# Designing a minibinder against an XRE family regulator

The target is an XRE family transcriptional regulator from Gammaproteobacteria, or possibly one domain of it. The site is largely helical, lies toward the end of the sequence, and mixes hydrophobic and charged side chains.

Target sequence: MILNNIIMDKMDFHKRIRQARIDSHISQIKMAKMLYISRQTYIDIENGIRVPKADTIYKIAIITNHSVGYFFYDNYQLGDIHQIGFLLEQLPNEKRKWYLKLLKKIIEYECT

Starting binder, 73 residues: PSVAERLRDLLETGDDLDRLAREILEVYRDAGGGRSIPEAILRFIALLAEAMVEVVEQAEKRAARGEPPPSHQ

Predicted complex (target, then binder):
């Protein structure tokens, strides 16, 4: 498992978006329609000209059957942390506070 | 039941932080976690966060329909 991450770790997240679409056998036109954006906007995202919004990345992840973290593979732990933060921000404040306490307990038990 | 189903059930019915944290960690270990791979625990926490959002969304939908929360599944 080791060093393909070092060589492949330089793959930018826009290239990962392109590869995920290709692997799912979806055309750029169809992907843009599924995302409710123009074909040119989608092409700009794949080519690294336009930074997608977080909800667009989340929809791409769902459509291509990947986690959001997959698209940040060169910073794998950072990609998962961003996904967790994105999900937690969707929660009402009281639920988010309680779930953060729960996550702290889980991490505490795993690390001891 | 799938990992996601187990997590949603625990989140819907659990109310004690210590017990719930241990039960959730048992789900992680049953799924093959705990082999000292830090990225595995982060992936699991991301799955748990997805379950958290789903539990809240379902509770909000039930409340909008006037339905009571589930007692225990």
């Amino acid at each position: 498992m080791i060093l393909n991450n070092i060589i492949m770790d330089k793959m930018d997240f826009h290239k990962r978006i392109r590869q995920a679409r290709i692997d799912s056998h979806i055309s750029q036109i169809k992907m843009a329609k599924m995302l409710y954006i123009s074909r040119q906007t989608y092409i700009d995202i794949e080519n690294g000209i336009r930074v997608p919004k977080a909800d667009t990345i989340y929809k791409i992840a769902i459509i291509t059957n990947h986690s959001v973290g997959y698209f940040f593979y060169d910073n794998y732990q950072l990609g998962d942390i961003h996904q967790i933060g994105f999900l937690l921000e969707q929660l009402p404040n009281e639920k988010r506070k309680w779930y953060l306490k729960l996550l702290k307990k889980i991490i505490e038990y795993e690390c001891t | 039941p799938s990992v996601a189903e187990r997590l949603r059930d625990l989140l819907e019915t659990g109310d004690d932080l210590d017990r719930l944290a241990r039960e959730i960690l048992e789900v992680y270990r049953d799924a093959g976690g705990g082999r000292s791979i830090p990225e595995a625990i982060l992936r699991f926490i991301a799955l748990l966060a997805e379950a958290m959002v789903e539990v809240v969304e379902q509770a909000e939908k039930r409340a909008a329909r006037g339905e009571p929360p589930p007692s225990h599944q």

All structures and binding outcomes here are computed predictions, not experimental measurements. Mutations are always in the binder, and each variant is built on and compared with the baseline, the best design so far.

## 1. Glu39Pro

Q: Glu39, early in helix 3, rests against the target's Tyr76. Could Glu39Pro boost binding?

A: No, predicted binding falls, and no reliable pose emerges. Proline may disturb the local backbone while removing a useful side chain.

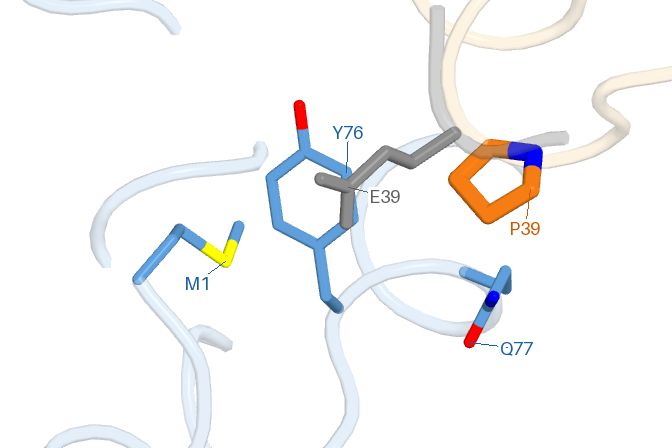
Glu39Pro overlaid on the baseline pose near target Met1, Tyr76 and Gln77, with the old side chain gray, the new one orange and target residues blue. Throughout, dashed lines are the polar contacts of just the one model drawn; the text counts only contacts that most of the models share.

## 2. Ile41Phe

Q: Ile41, in helix 3, only grazes the target's Glu110. Does the Ile41Phe variant retain less affinity than the baseline?

A: No, it is predicted to hold more and becomes the baseline. The ring meets target Ile106, Ile107 and Glu110, although binder Ile45 loses its contact with that Ile107. Phenylalanine probably fills space that isoleucine leaves empty.

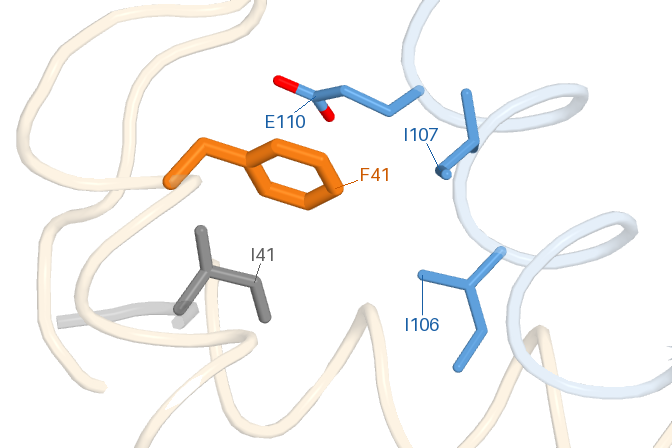
Ile41Phe beside target Ile106, Ile107 and Glu110.

## 3. Glu39Pro

Q: Glu39 now lies against the target's Gln77. What outcome should we expect from Glu39Pro on this baseline?

A: Modelled binding is impaired, and the binder's placement is uncertain. The new phenylalanine apparently does not cancel proline's cost.

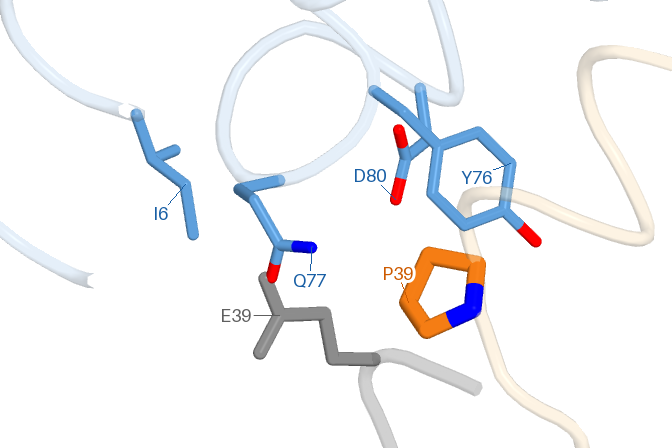
Glu39Pro overlaid on the baseline pose near target Tyr76, Gln77 and Asp80.

## 4. Leu11Phe

Q: Leu11, in helix 1, touches the target's Tyr99. Could Leu11Phe strengthen binding?

A: No, binding is expected to weaken. There is no dependable pose to show why, but a rigid ring may fit poorly here.

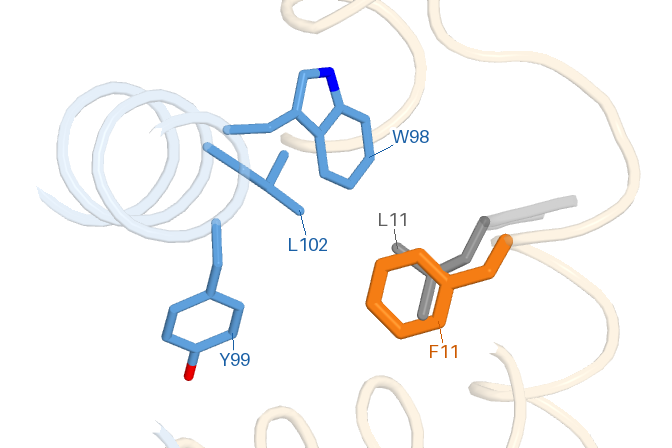
Leu11Phe beside target Trp98, Tyr99 and Leu102.

## 5. Phe41His and Ala49Lys

Q: In helix 3, Phe41 contacts target Ile106, Ile107 and Glu110, and Ala49 contacts target Leu87. Does Phe41His with Ala49Lys retain less affinity?

A: Yes, far less is predicted, with no convincing pose. Both mutations bring polar groups to hydrophobic contacts, so either could be responsible.

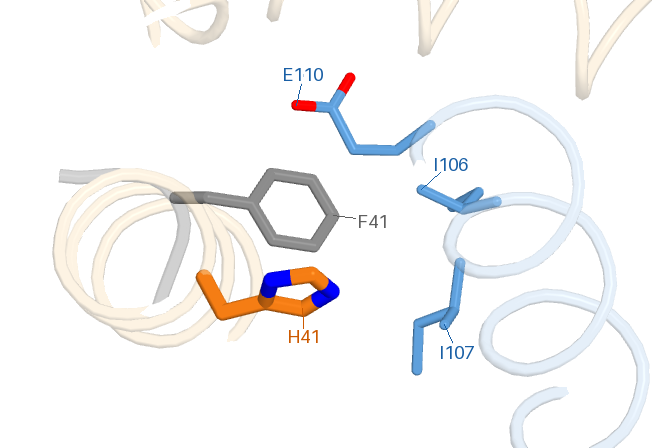
Phe41His overlaid on the baseline pose near target Ile106, Ile107 and Glu110.

## 6. Val55Ile

Q: Val55, in helix 3, just brushes the target's Tyr99. How should Val55Ile compare with the baseline?

A: Predicted binding is comparable, so valine stays. Isoleucine also only skims that tyrosine, suggesting that the extra carbon buries little. Elsewhere, binder Arg35 meets target Glu110.

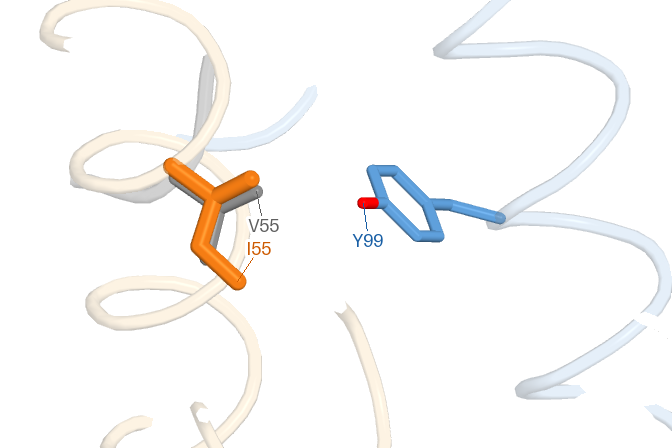
Val55Ile near target Tyr99, with the baseline overlaid on the variant's pose.

## 7. Asp18Lys

Q: Asp18, in helix 2, forms a salt bridge with target Lys105 and a hydrogen bond with target Tyr109. Could Asp18Lys boost binding?

A: No, computed binding drops sharply, and the pose is unresolved. Reversing the charge probably repels the target's lysine and sacrifices the hydrogen bond.

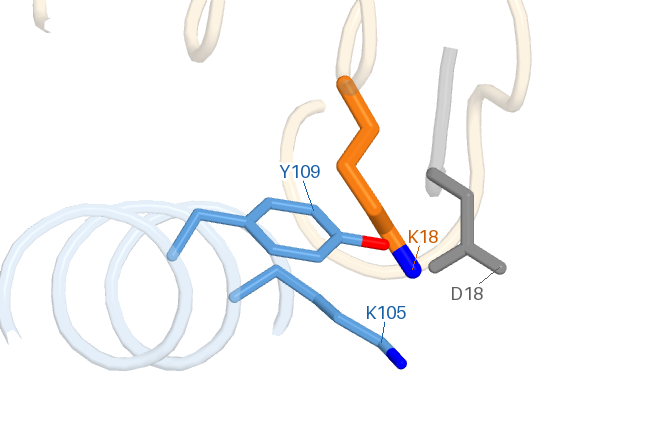
Asp18Lys overlaid on the baseline pose near target Lys105 and Tyr109.

## 8. Ser36Arg and Met52Val

Q: Loop residue Ser36 has no lasting target contact, while Met52, in helix 3, lies against target Tyr99 and Leu103. Does Ser36Arg with Met52Val retain less affinity?

A: Yes, it is predicted to retain less, and its placement is unreliable. Valine may lack methionine's reach, though the arginine could also contribute.

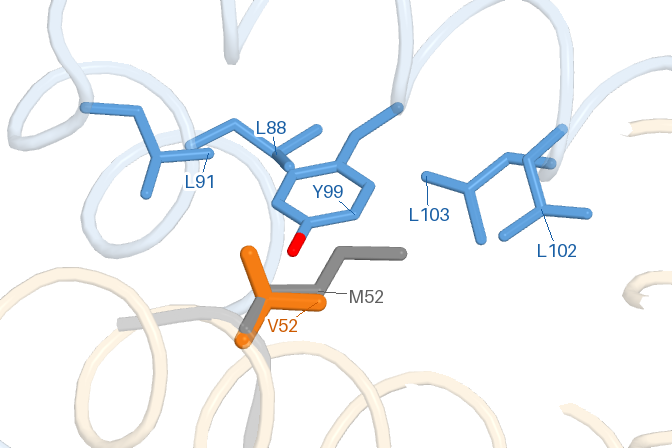
Met52Val overlaid on the baseline pose near target Tyr99, Leu102 and Leu103.

## 9. Asp18His and Arg43Val

Q: Asp18 engages target Lys105 and Tyr109, and Arg43, in helix 3, touches target Tyr76. What should we expect from Asp18His with Arg43Val?

A: Modelled binding is greatly impaired, with no trustworthy pose. Losing aspartate's polar contacts is a plausible cause, but valine's share cannot be separated.

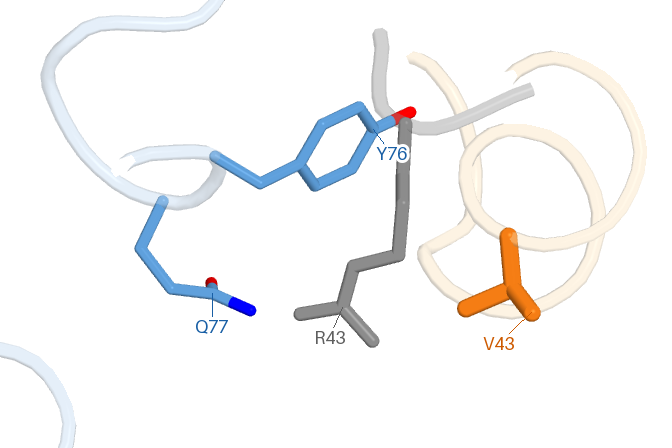
Arg43Val overlaid on the baseline pose near target Tyr76 and Gln77.

## 10. Ile45Leu

Q: Ile45, in helix 3, sits against target Ile84 and Leu103. Could Ile45Leu tighten binding?

A: Yes, predicted binding improves, making this the baseline. Leucine contacts target Ile107 instead. Binder Arg43 gains a salt bridge to target Asp80, and binder Ala49 reaches target Ile84. Moving the side chain's branch outward may let the helix settle more comfortably.

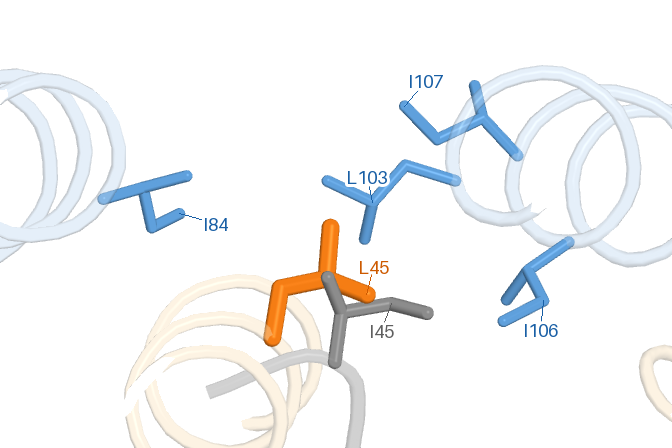
Ile45Leu beside target Ile84, Leu103, Ile106 and Ile107.

## 11. Glu39Pro and Ala46Leu

Q: Along helix 3, Glu39 touches target Tyr76 and Ala46 touches target Ile84. Does Glu39Pro with Ala46Leu retain less affinity?

A: Yes, computed affinity is far lower. Pro39 meets target Gln77, and Leu46 meets target Gln83 and Ile84. These contacts do not explain the loss, though proline's earlier results make it the likelier cause.

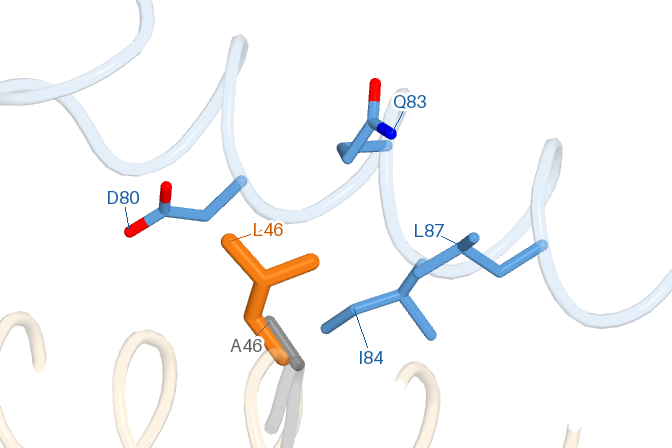
Ala46Leu beside target Asp80, Gln83, Ile84 and Leu87.

## 12. Met52Tyr

Q: Met52 nestles against target Tyr99 and Leu103. What is the expected outcome of Met52Tyr?

A: Predicted binding is severely impaired. Tyrosine reaches target Leu91, Lys95, Trp98 and Tyr99, but binder Phe41 and Leu45 both lose target Ile107, and binder Leu11 shifts from target Tyr99 to Trp98. The bulky ring seems to gain its contacts by unsettling the packing elsewhere.

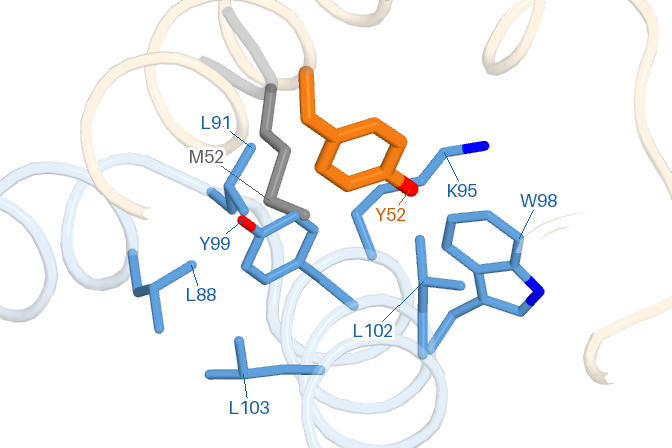
Met52Tyr beside target Leu91, Lys95, Trp98, Tyr99 and Leu103.

## 13. Glu39Pro

Q: Glu39 still rests against target Tyr76. Could Glu39Pro alone boost binding in the baseline carrying Leu45?

A: No, modelled binding is much weaker, without a credible pose. Proline is costly even without Ala46Leu, perhaps again through the backbone.

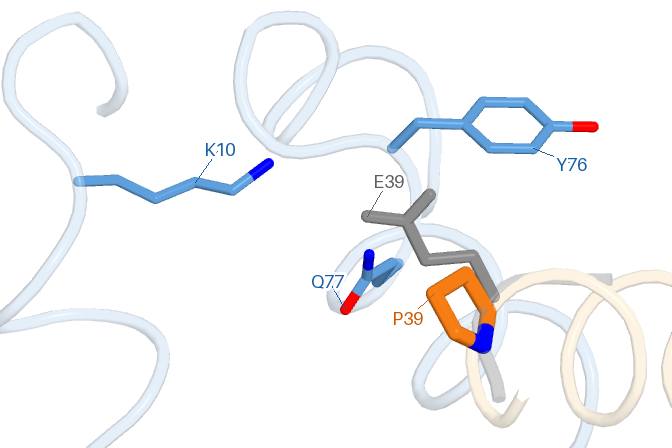
Glu39Pro near target Lys10, Tyr76 and Gln77.

## 14. Gly32Val and Ala46Leu

Q: Gly32, in helix 2, makes no consistent target contact, and Ala46 touches target Ile84. Does Gly32Val with Ala46Leu retain less affinity?

A: No, it is expected to hold more, and both mutations enter the baseline. Leu46 spans target Gln83 and Ile84, while Val32 finds no regular partner. Binder Tyr28 and Ser36 gain contacts with target Glu110, the serine by a hydrogen bond, as binder Arg43 and Glu50 lose some packing. Leucine's added surface may help, but neither mutation can take sole credit.

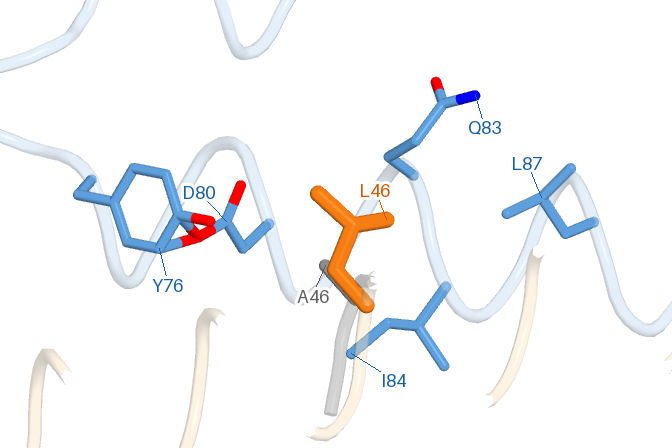
Ala46Leu beside target Asp80, Gln83, Ile84 and Leu87.

## 15. Asp18Met

Q: Asp18 keeps its hydrogen bond to target Tyr109 in this baseline. How should Asp18Met fare?

A: Computed binding is greatly impaired, and no clear pose appears. Methionine is a poor hydrogen-bond acceptor, so the missing carboxylate probably matters, as it may with lysine and histidine.

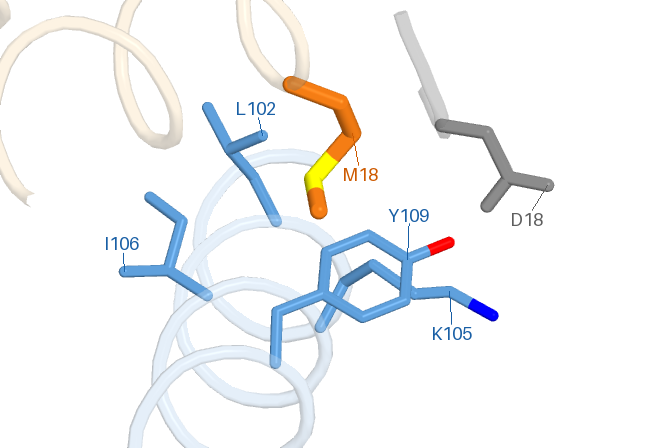
Asp18Met overlaid on the baseline pose near target Lys105 and Tyr109.

## 16. Leu11Ile and Phe41Asn

Q: Leu11 touches target Tyr99, and Phe41 covers target Ile106, Ile107 and Glu110. Could Leu11Ile with Phe41Asn improve binding?

A: No, predicted binding falls steeply, leaving the pose in doubt. Small, polar asparagine probably cannot replace the ring's packing, though the isoleucine may also hurt.

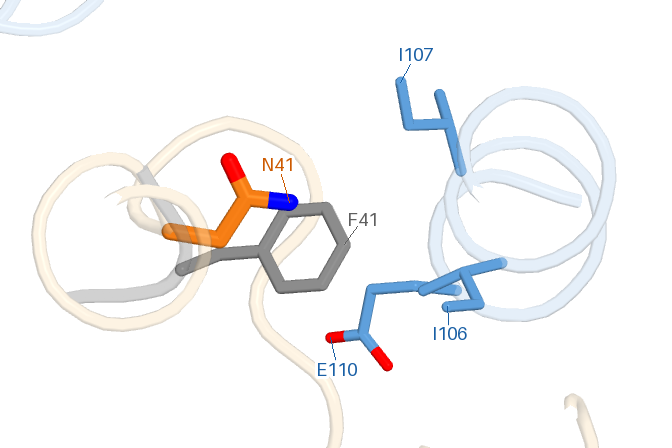
Phe41Asn overlaid on the baseline pose near target Ile106, Ile107 and Glu110.

## 17. Arg43Ile

Q: Arg43 lies against target Tyr76 and hydrogen-bonds to it. Does the Arg43Ile variant retain less affinity?

A: No, modelled affinity is about the same, and arginine stays. Isoleucine finds target Val68 and Phe72, perhaps offsetting the lost hydrogen bond and the packing lost at binder Tyr28, Leu42 and Val53.

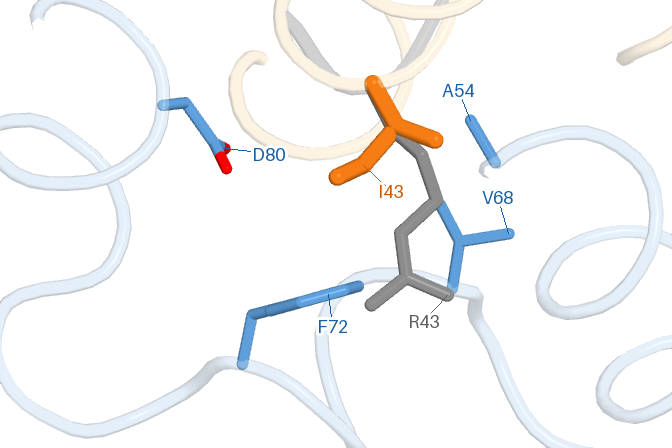
Arg43Ile near target Val68, Phe72 and Asp80, with the baseline overlaid on the variant's pose.

## 18. Asp30Glu

Q: Asp30, in helix 2, has no persistent contact with the target. What should we expect from Asp30Glu?

A: Predicted binding improves, and this becomes the baseline. The contacts do not explain it: Glu30 gains no stable target partner, and binder Tyr28, Ala49 and Val53 lose some packing. Glutamate's greater preference for helices may steady the binder.

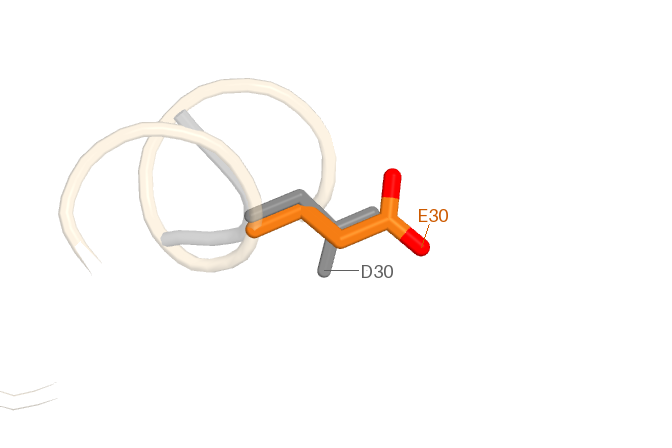
Asp30Glu, with no target residue close enough to draw.

## 19. Leu42Ile

Q: Leu42, in helix 3, contacts target Gln77, Asp80 and Ile81. Could Leu42Ile boost binding?

A: No, binding is expected to stay about level, so leucine remains. Isoleucine keeps target Gln77 and Ile81, which may be enough, although binder Glu39 loses its hydrogen bond to that glutamine.

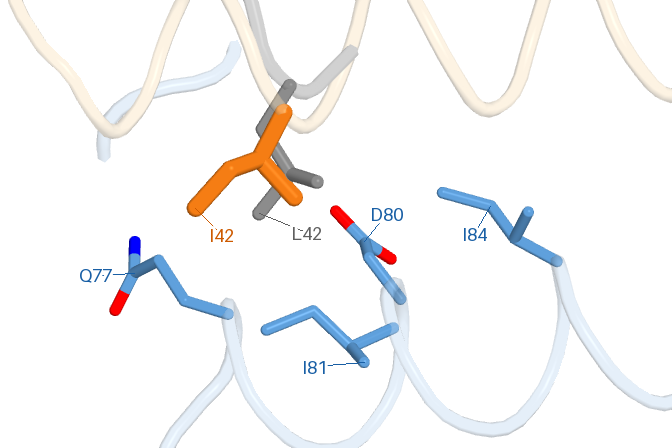
Leu42Ile beside target Gln77, Asp80, Ile81 and Ile84.

## What the target wants from a binder

The best design is variant 18, carrying Asp30Glu, Gly32Val, Ile41Phe, Ile45Leu and Ala46Leu. It is predicted to bind far better than the start, with a confidently modelled interface.

Final sequence: PSVAERLRDLLETGDDLDRLAREILEVYREAVGGRSIPEAFLRFLLLLAEAMVEVVEQAEKRAARGEPPPSHQ

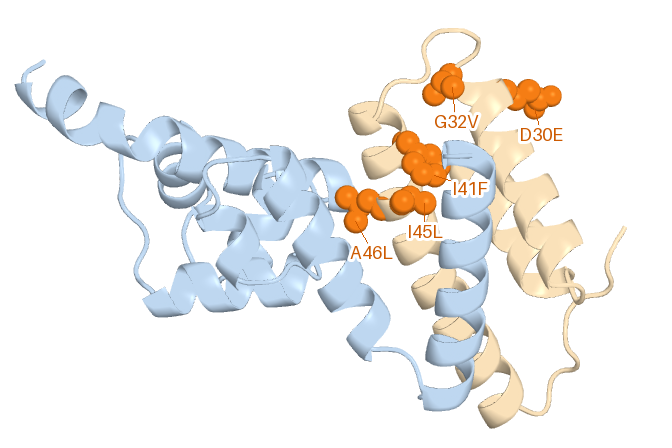
The final complex, with the target pale blue, the binder pale orange and side chains that differ from the start as orange spheres.

The predictions favor a well-fitted hydrophobic face on binder helix 3: Phe41 against target Ile106 and Ile107, Leu45 against target Ile107, and flexible Met52 against target Tyr99 and Leu103. Binder Leu46, over target Gln83 and Ile84, is favored together with Val32. In helix 1, Leu11 suits target Tyr99. Binder Leu17, Leu20 and Ile24 cover target Leu102, though no variant tests them.

Among polar residues, the predictions favor binder Asp18 for its hydrogen bond to target Tyr109, and binder Glu30 away from the interface. Binder Arg29 and Ser36 engage target Glu110, binder Glu39 bonds to target Gln77, and binder Arg43 pairs with target Asp80.

Binder positions 42, 43 and 55 accept isoleucine without predicted gain. The predictions argue against proline at 39, replacing aspartate at 18, phenylalanine at 11 and tyrosine at 52. Polar residues at 41 also look unfavorable, although that evidence comes only from paired mutations.